The target was the Protein Smg homolog from Conchiformibius steedae.

Target sequence: MIDVMAFLIKHFHSIQVCPSGDDLGSVLENAGFSDREIGTMILFVQLLNDMPMMADFHAPQQALRIYCRDETETLPAAVRAMLHTWQQDGTLLPAQREFVIHALMHLPYDEITVETAKMLVVLALWAAQSEDGVAAADSEALLYGNGMMH

Starting nanobody, numbered sequentially along the chain: QVQLVESGGGPVEAGGSLRLSCAASGRTYSIQNFAWFRQAPGKEREFLSVLWWYSGSTSIADSVKGRFTMSRDPAKITVYLQMNGLKPEDTAVYYCAAAKRVFRSGVGSESKYDDWGQGTQVTVSS

This is the structural model for those sequences.
């Protein structure tokens, strides 16, 4: 997953110019990615495009996120702690947090890791760059370096 | 671009078991959800189950919970419906459906599914 996310961010400077659905599938197929990698990226781009609907949650930035049973059984404590920390320090907006949680819940259990969660945060920041150009400048560095998050 | 082929239907005695298969071909990486529906003679199509392809999670309609289970084989791009304790009222044409968008609500709505198989007949006799 790291390689296909890195490819997407390197080849498309914003989500507005990123293809979706079958068009994205064709681009990634031509780049030689596996069917599983392609299908997962189509899912993540779909979720990113749906993120304004997730923002209908009216939770304040500092509010504790309450996890349901399915989420606590699926999401490792380390992942939930990382999301809490980044939300509290302002790095991660509530809508972006909900994207990361939603995307993780669609992955197989063995892929729900702190590393995958960090990658999804970078993907969310990349998707926001048309709204905040400063965040976009750090997306690639975050993929290859730990601690480039604001 | 996606083709769905159901198999495994046929006659079965009441109380028996049957496993339906739905094999997908074509641009299968575009599929996010699979579902099973059935249609008994003279009735509307009924939702039975949904599977979120990449997570493997499933949801089963209350009417068949405890008797029917849905599963997948990722290597064959195939989903299954295991039907146990079959009754004459389970007699229907069973359809496999696939969707290119993931959704969490309205999973029983036929309009959410982009591709459909031709169906396989299940006939339960006493």
């Amino acid at each position: 997953m790291i390689d296909v996310m890195a490819f997407l961010i390197k080849h498309f400077h914003s989500i507005q110019v990123c293809p979706s659905g079958d068009d994205l599938g064709s681009v990634l197929e031509n780049a030689g990615f596996s069917d599983r990698e392609i299908g997962t990226m189509i899912l993540f781009v779909q979720l990113l495009n749906d993120m304004p609907m997730m923002a209908d949650f009216h939770a304040p930035q500092q509010a504790l996120r309450i996890y349901c049973r399915d989420e606590t059984e699926t999401l490792p404590a380390a992942v939930r702690a990382m999301l809490h920390t980044w939300q509290q320090d302002g790095t991660l907006l509530p809508a972006q947090r909900e994207f990361v949680i939603h995307a993780l819940m669609h992955l197989p259990y063995d892929e729900i890791t702190v590393e995958t969660a960090k990658m999804l945060v970078v993907l969310a920041l990349w998707a926001a760059q048309s709204e905040d150009g400063v965040a976009a400048a750090d997306s690639e560095a975050l993929l290859y370096g730990n601690g480039m998050m604001h | 671009q996606v083709q769905l082929v159901e198999s495994g239907g046929g006659p079965v005695e009441a109380g028996g078991s049957l496993r339906l298969s739905c094999a997908a071909s074509g641009r299968t990486y575009s599929i996010q959800n699979f579902a099973w529906f059935r249609q008994a003679p003279g009735k509307e199509r009924e939702f039975l189950s949904v599977l979120w392809w990449y997570s493997g999670s499933t949801s089963i309609a209350d009417s068949v919970k405890g008797r029917f289970t849905m599963s997948r084989d990722p290597a064959k791009i195939t989903v299954y419906l295991q039907m146990n304790g079959l009754k004459p009222e389970d007699t229907a044409v069973y359809y496999c459906a696939a969707a290119k968008r993931v959704f969490r609500s309205g999973v029983g709505s036929e309009s959410k599914y982009d591709d459909w198989g031709q169906g396989t007949q299940v006939t339960v006799s006493s």

All structures and binding outcomes here were predicted by a computational model, and none was measured.

The first variant carried Y29L in the binder's CDR1, where the tyrosine lay against target G25, D35, I38 and I42 and hydrogen-bonded to target E29. With Y29L, predicted affinity fell sharply. The model could not place the variant with confidence. Leucine is hydrophobic, but probably could not replace both the ring's packing and the hydroxyl's hydrogen bond.

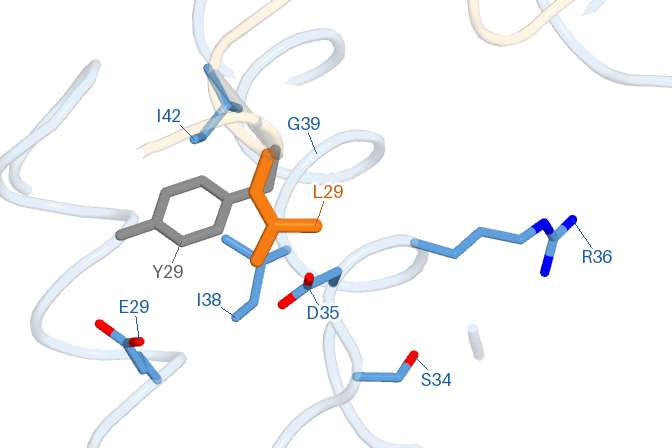
Y29L overlaid on the earlier pose, with the old side chain in gray, the new one in orange, and target residues including E29, I38 and I42 in blue. Throughout, dashed lines are the polar contacts of just the one model drawn; only those that persist from model to model count as bonds in the text.

Y29K replaced the same tyrosine, the partner of target E29, with lysine. Per the model, it lowered affinity. No reliable pose emerged, suggesting that a positive charge near the target's acidic E29 and D35 could not make up for the lost ring.

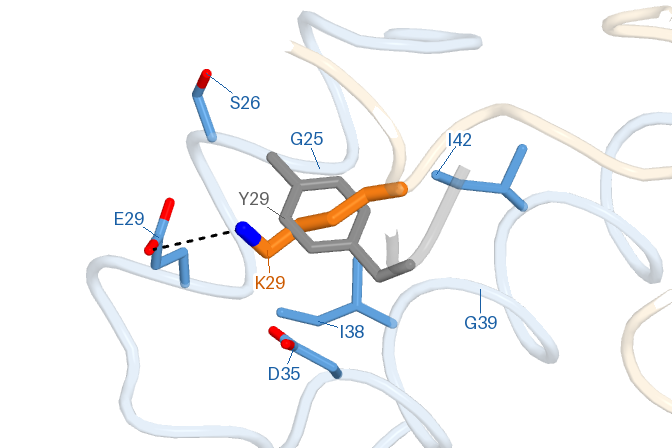
Y29K near target E29, D35, I38 and I42.

Y29H put a smaller aromatic ring where tyrosine had met target I38 and I42. Swapped into the running best, still the starting design, it impaired predicted binding. The pose was uncertain, but histidine may have been too short and polar to reproduce tyrosine's contacts.

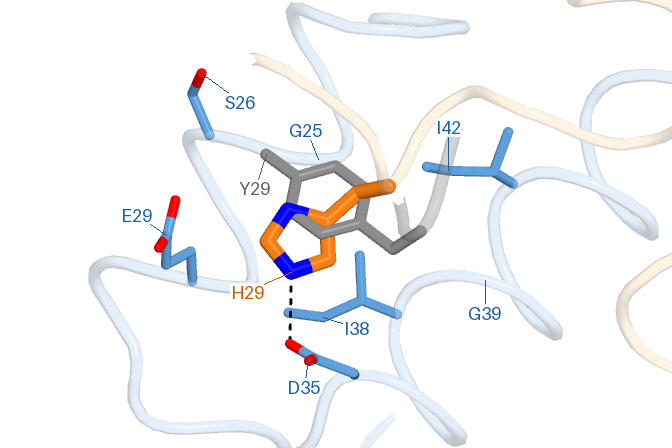
Y29H with target G25, E29, I38 and I42.

Y29T exchanged the tyrosine on that target patch for a short, branched side chain. Computed affinity dropped steeply, and no dependable pose was found. Threonine has a hydroxyl too, but presumably held it too close to the backbone to reach target E29.

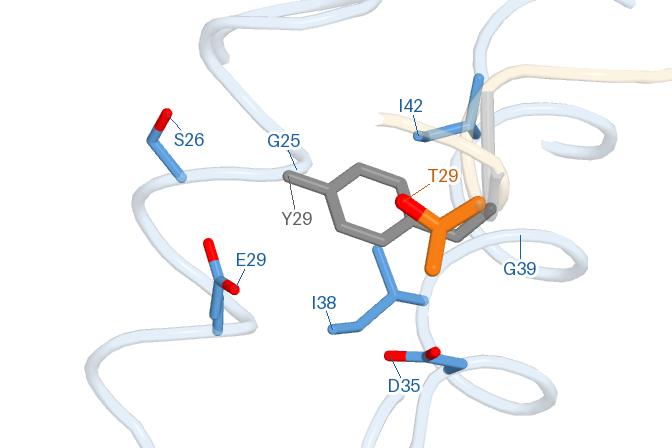
Y29T overlaid on the earlier pose, near target E29, D35 and I38.

R101N changed a CDR3 arginine that rested on target Q46 and formed a salt bridge with target D50. According to the model, it boosted affinity, and the variant became the running best. Asparagine gave up the salt bridge and hydrogen-bonded to target Q46, so a compact polar group may have suited the site better than a long, flexible one.

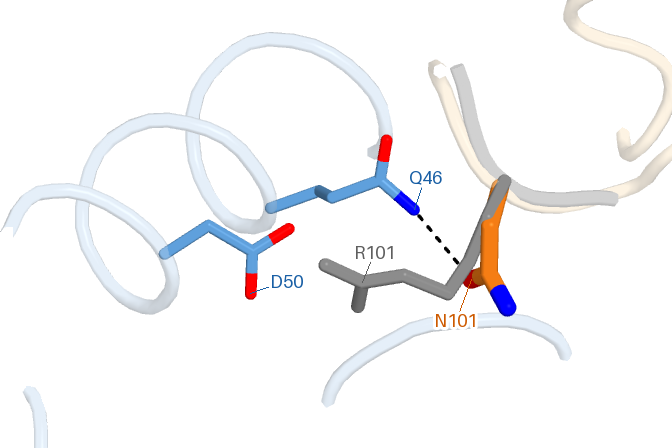
R101N beside target Q46 and D50.

F103L altered a CDR3 residue with no persistent target contact. Added to the running best, it improved predicted binding and was kept. Leucine made no lasting contact either, but binder Y29 now packed against target E29, and binder R104 gained a salt bridge to target D50. The benefit was probably indirect, perhaps through how the loop settled.

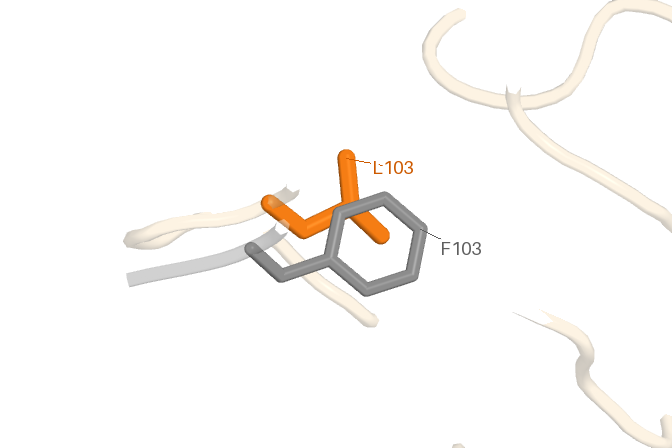
F103L, with no target residue near enough to be drawn.

Y29L was then tried on the R101N+F103L background, where the tyrosine both packed against and hydrogen-bonded to target E29. Predicted affinity again fell sharply. The model found no convincing pose, so the CDR3 changes had apparently not eased the dependence on tyrosine.

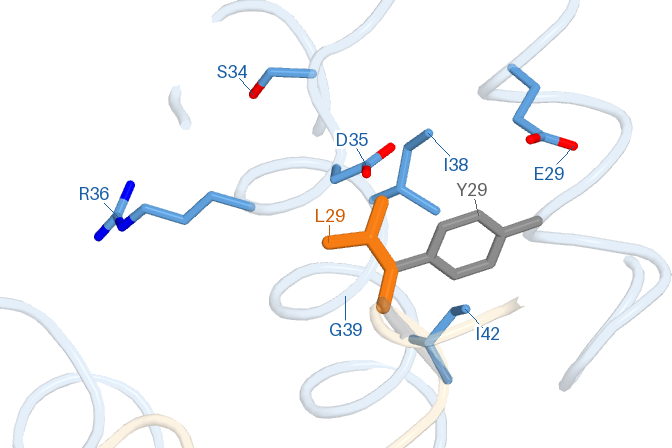
Y29L overlaid on the earlier pose, among target E29, D35, I38 and I42.

Y54T shortened a CDR2 side chain that lay against target G39 and L43. Per the model, it reduced affinity. Threonine touched target T40, L43 and H106 but not G39, and binder Y29 lost its packing against target E29. The new contacts seemed a poor exchange for the old.

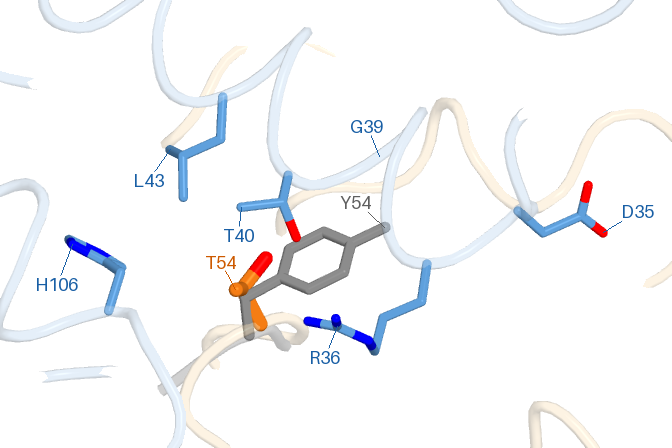
Y54T with target G39, T40, L43 and H106.

R27G removed a CDR1 side chain that hydrogen-bonded to target S26 and formed a salt bridge with target E29. In the running best, it severely impaired modelled binding. The pose became unreliable, plausibly because glycine both erased the charge pair and loosened the loop carrying binder Y29.

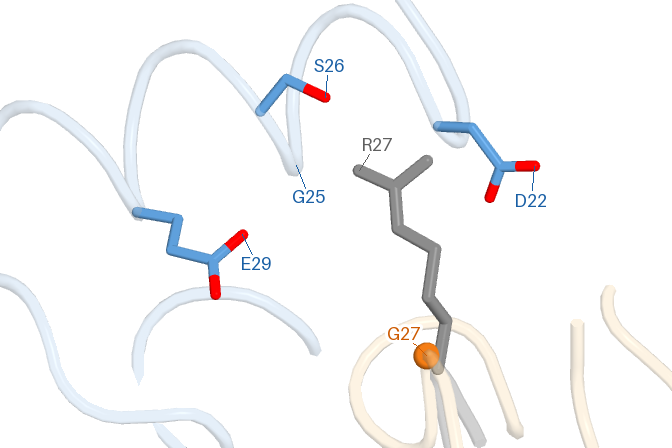
R27G near target D22, S26 and E29.

R27K+N101H changed that same arginine together with the CDR3 asparagine, which by now only grazed target Q46. With both mutations, predicted affinity rose, and the pair was carried forward. Binder K27 kept the salt bridge to target E29 without the S26 hydrogen bond, and binder H101 packed against target Q46. Binder R104 lost its bridge to target D50. Retained charge and closer packing may have outweighed the losses, though neither mutation was tested alone.

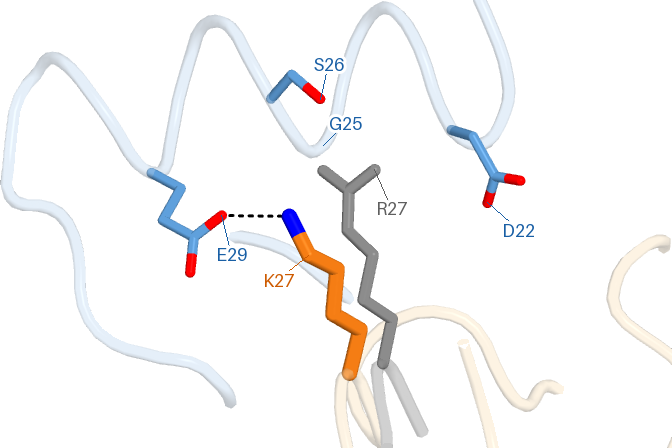
R27K near target D22, S26 and E29.

Y29L+H101S replaced the tyrosine on the target's I38 and I42 patch and the histidine on target Q46. The model indicated much lower affinity and gave no trustworthy pose. Y29L had been very costly by itself and could account for this, leaving the effect of serine unknown.

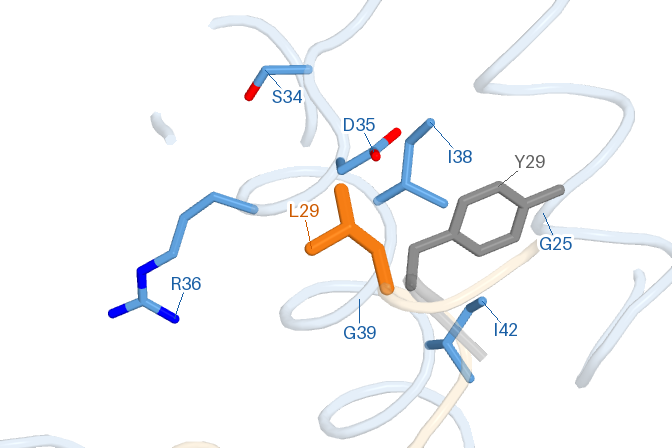
Y29L overlaid on the earlier pose, by target G25, D35, I38 and I42.

V102I enlarged a CDR3 valine that sat against target L43 and hydrogen-bonded through its backbone to target Q46. Swapped into the running best, it greatly weakened predicted binding. Isoleucine kept both contacts, but binder Y29 lost its hydrogen bond and packing with target E29, and binder S55 lost its backbone hydrogen bond to target H106. The extra bulk may have shifted the whole binder.

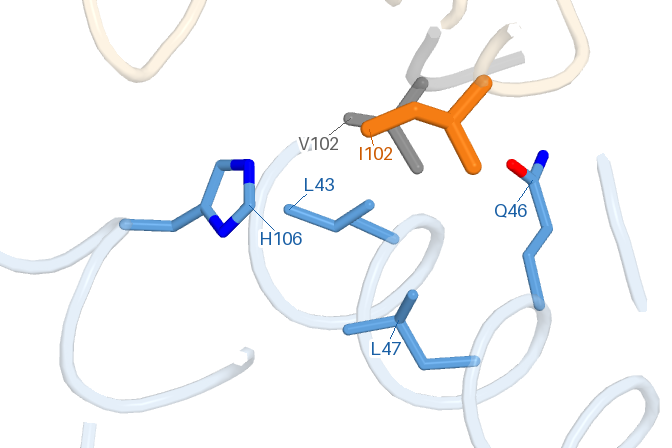
V102I among target L43, Q46, L47 and H106.

Q32F+Y54E spanned CDR1 and CDR2. Binder Q32 had hydrogen-bonded to the backbone of target G39 and touched L43, while binder Y54 lay on the same glycine. With the pair, computed affinity fell heavily, and the binder could not be confidently placed. Phenylalanine cannot make glutamine's hydrogen bond, and glutamate puts a charge where a ring had packed. Either could have been responsible.

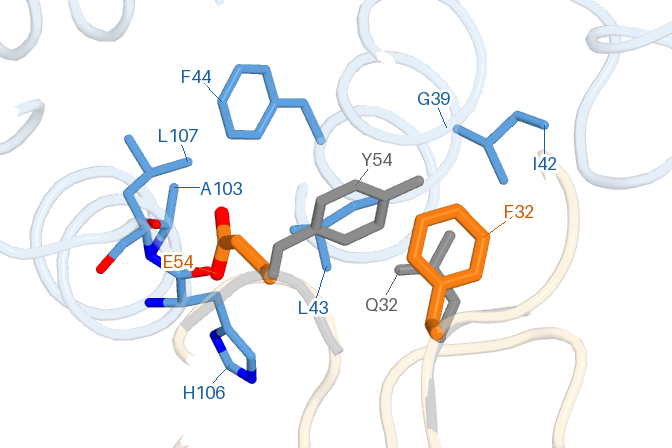
Q32F+Y54E overlaid on the earlier pose, near target G39, I42, L43 and H106.

L103R+R104N changed CDR3 neighbours, a leucine that brushed target H106 and an arginine resting on target M54. Per the model, affinity was far lower. Binder R103 found no stable partner, binder N104 only skimmed target H106, and binder Y29 stopped packing against target E29. An arginine one position earlier apparently could not stand in for the original, though the two effects were not separated.

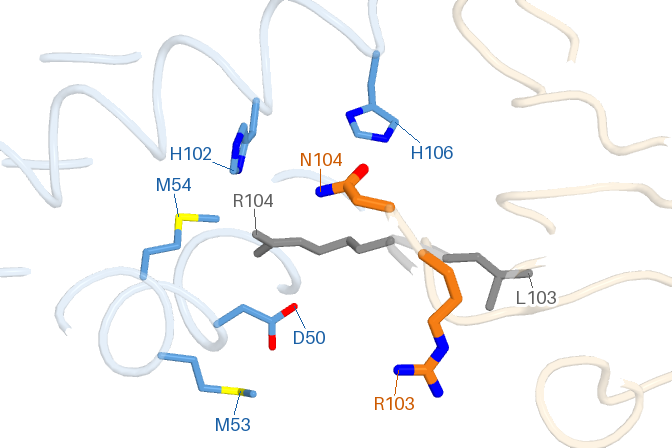
L103R+R104N with target D50, M54, H102 and H106.

S55A removed the hydroxyl from a CDR2 serine that touched target H106 and shared a backbone-to-backbone hydrogen bond with it. The change left predicted binding about the same, and the running best kept serine. Alanine preserved both contacts, suggesting that the hydroxyl mattered little. Binder R104 regained its salt bridge to target D50 without evident benefit.

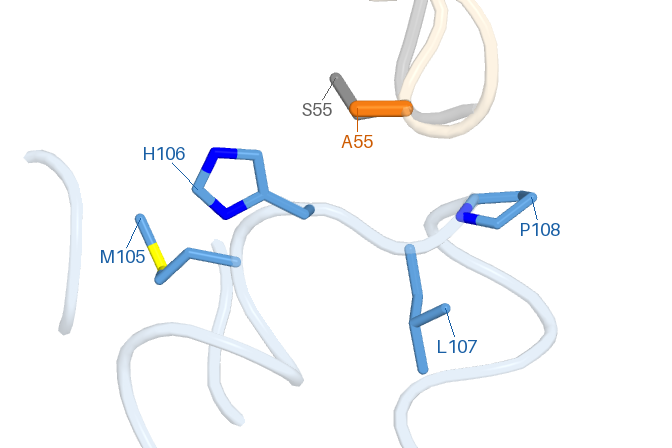
S55A beside target M105, H106, L107 and P108.

H101Y enlarged the CDR3 ring that lay against target Q46. With it, predicted affinity dropped steeply. Tyrosine made only glancing contact with target S20 and Q46. Binder R104 gained packing against target D50, while binder Y29 lost its packing against target E29. The larger ring probably did not fit where histidine had.

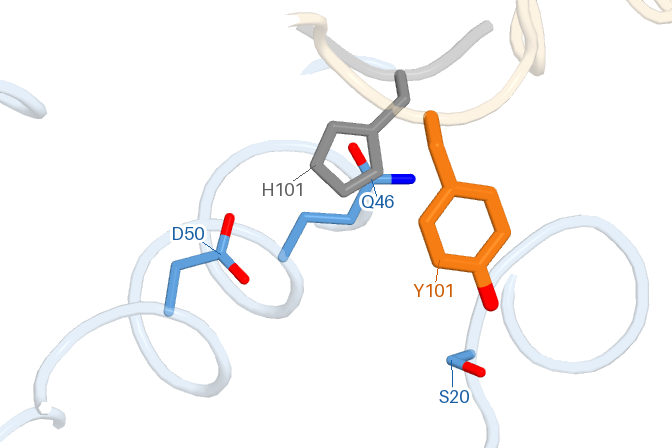
H101Y near target S20, Q46 and D50.

Y29S put a small polar residue in place of the tyrosine that covered target G25, E29, D35, I38 and I42. The model predicted a large loss of affinity and settled on no clear pose. As with threonine, a hydroxyl without the ring appeared insufficient.

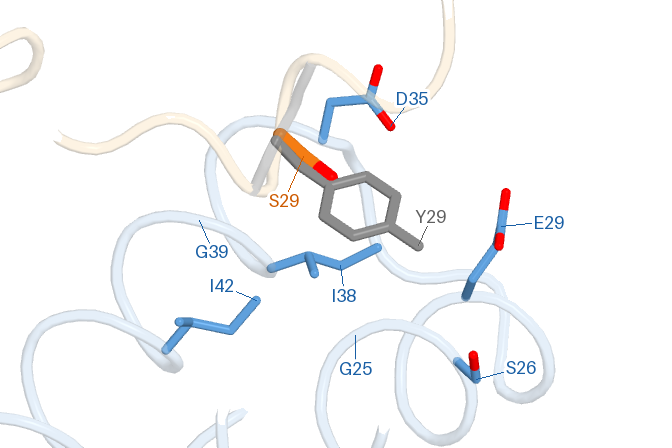
Y29S overlaid on the earlier pose, with target G25, E29, I38 and I42.

The best design overall carried R27K+R101H+F103L relative to the start. It was predicted to bind far better than the starting nanobody, and its interface was modelled with confidence.

Final sequence: QVQLVESGGGPVEAGGSLRLSCAASGKTYSIQNFAWFRQAPGKEREFLSVLWWYSGSTSIADSVKGRFTMSRDPAKITVYLQMNGLKPEDTAVYYCAAAKHVLRSGVGSESKYDDWGQGTQVTVSS

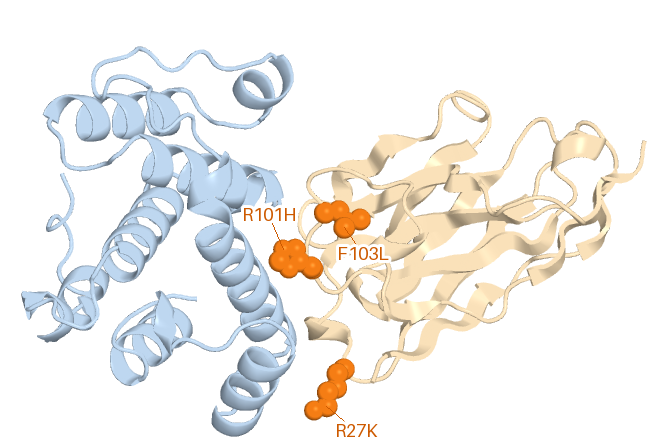
The final complex, with the target in pale blue, the binder in pale orange, and side chains that differ from the start as orange spheres.

Above all, the predictions favored tyrosine at binder position 29, with its ring on target G25, D35, I38 and I42 and a hydrogen bond to target E29. Beside it, they favored a positive charge at binder position 27, paired with the same glutamate. In CDR3 they preferred a medium-sized polar residue at 101 facing target Q46, valine at 102 against target L43, and leucine over phenylalanine at 103. In CDR2, tyrosine did better than threonine at 54, while 55 accepted serine or alanine, both keeping the backbone bond to target H106. The best design also retained binder Q32 on target G39 and L43, binder K100 paired with target D22, and binder R104 on target M54, though none of these was mutated alone.

The predictions disfavored every replacement tried for binder Y29, glycine at 27, tyrosine at 101, isoleucine at 102, and the pairs Q32F+Y54E and L103R+R104N. Several unfavorable mutations in other loops also loosened binder Y29 from target E29, which made that contact worth checking after any change.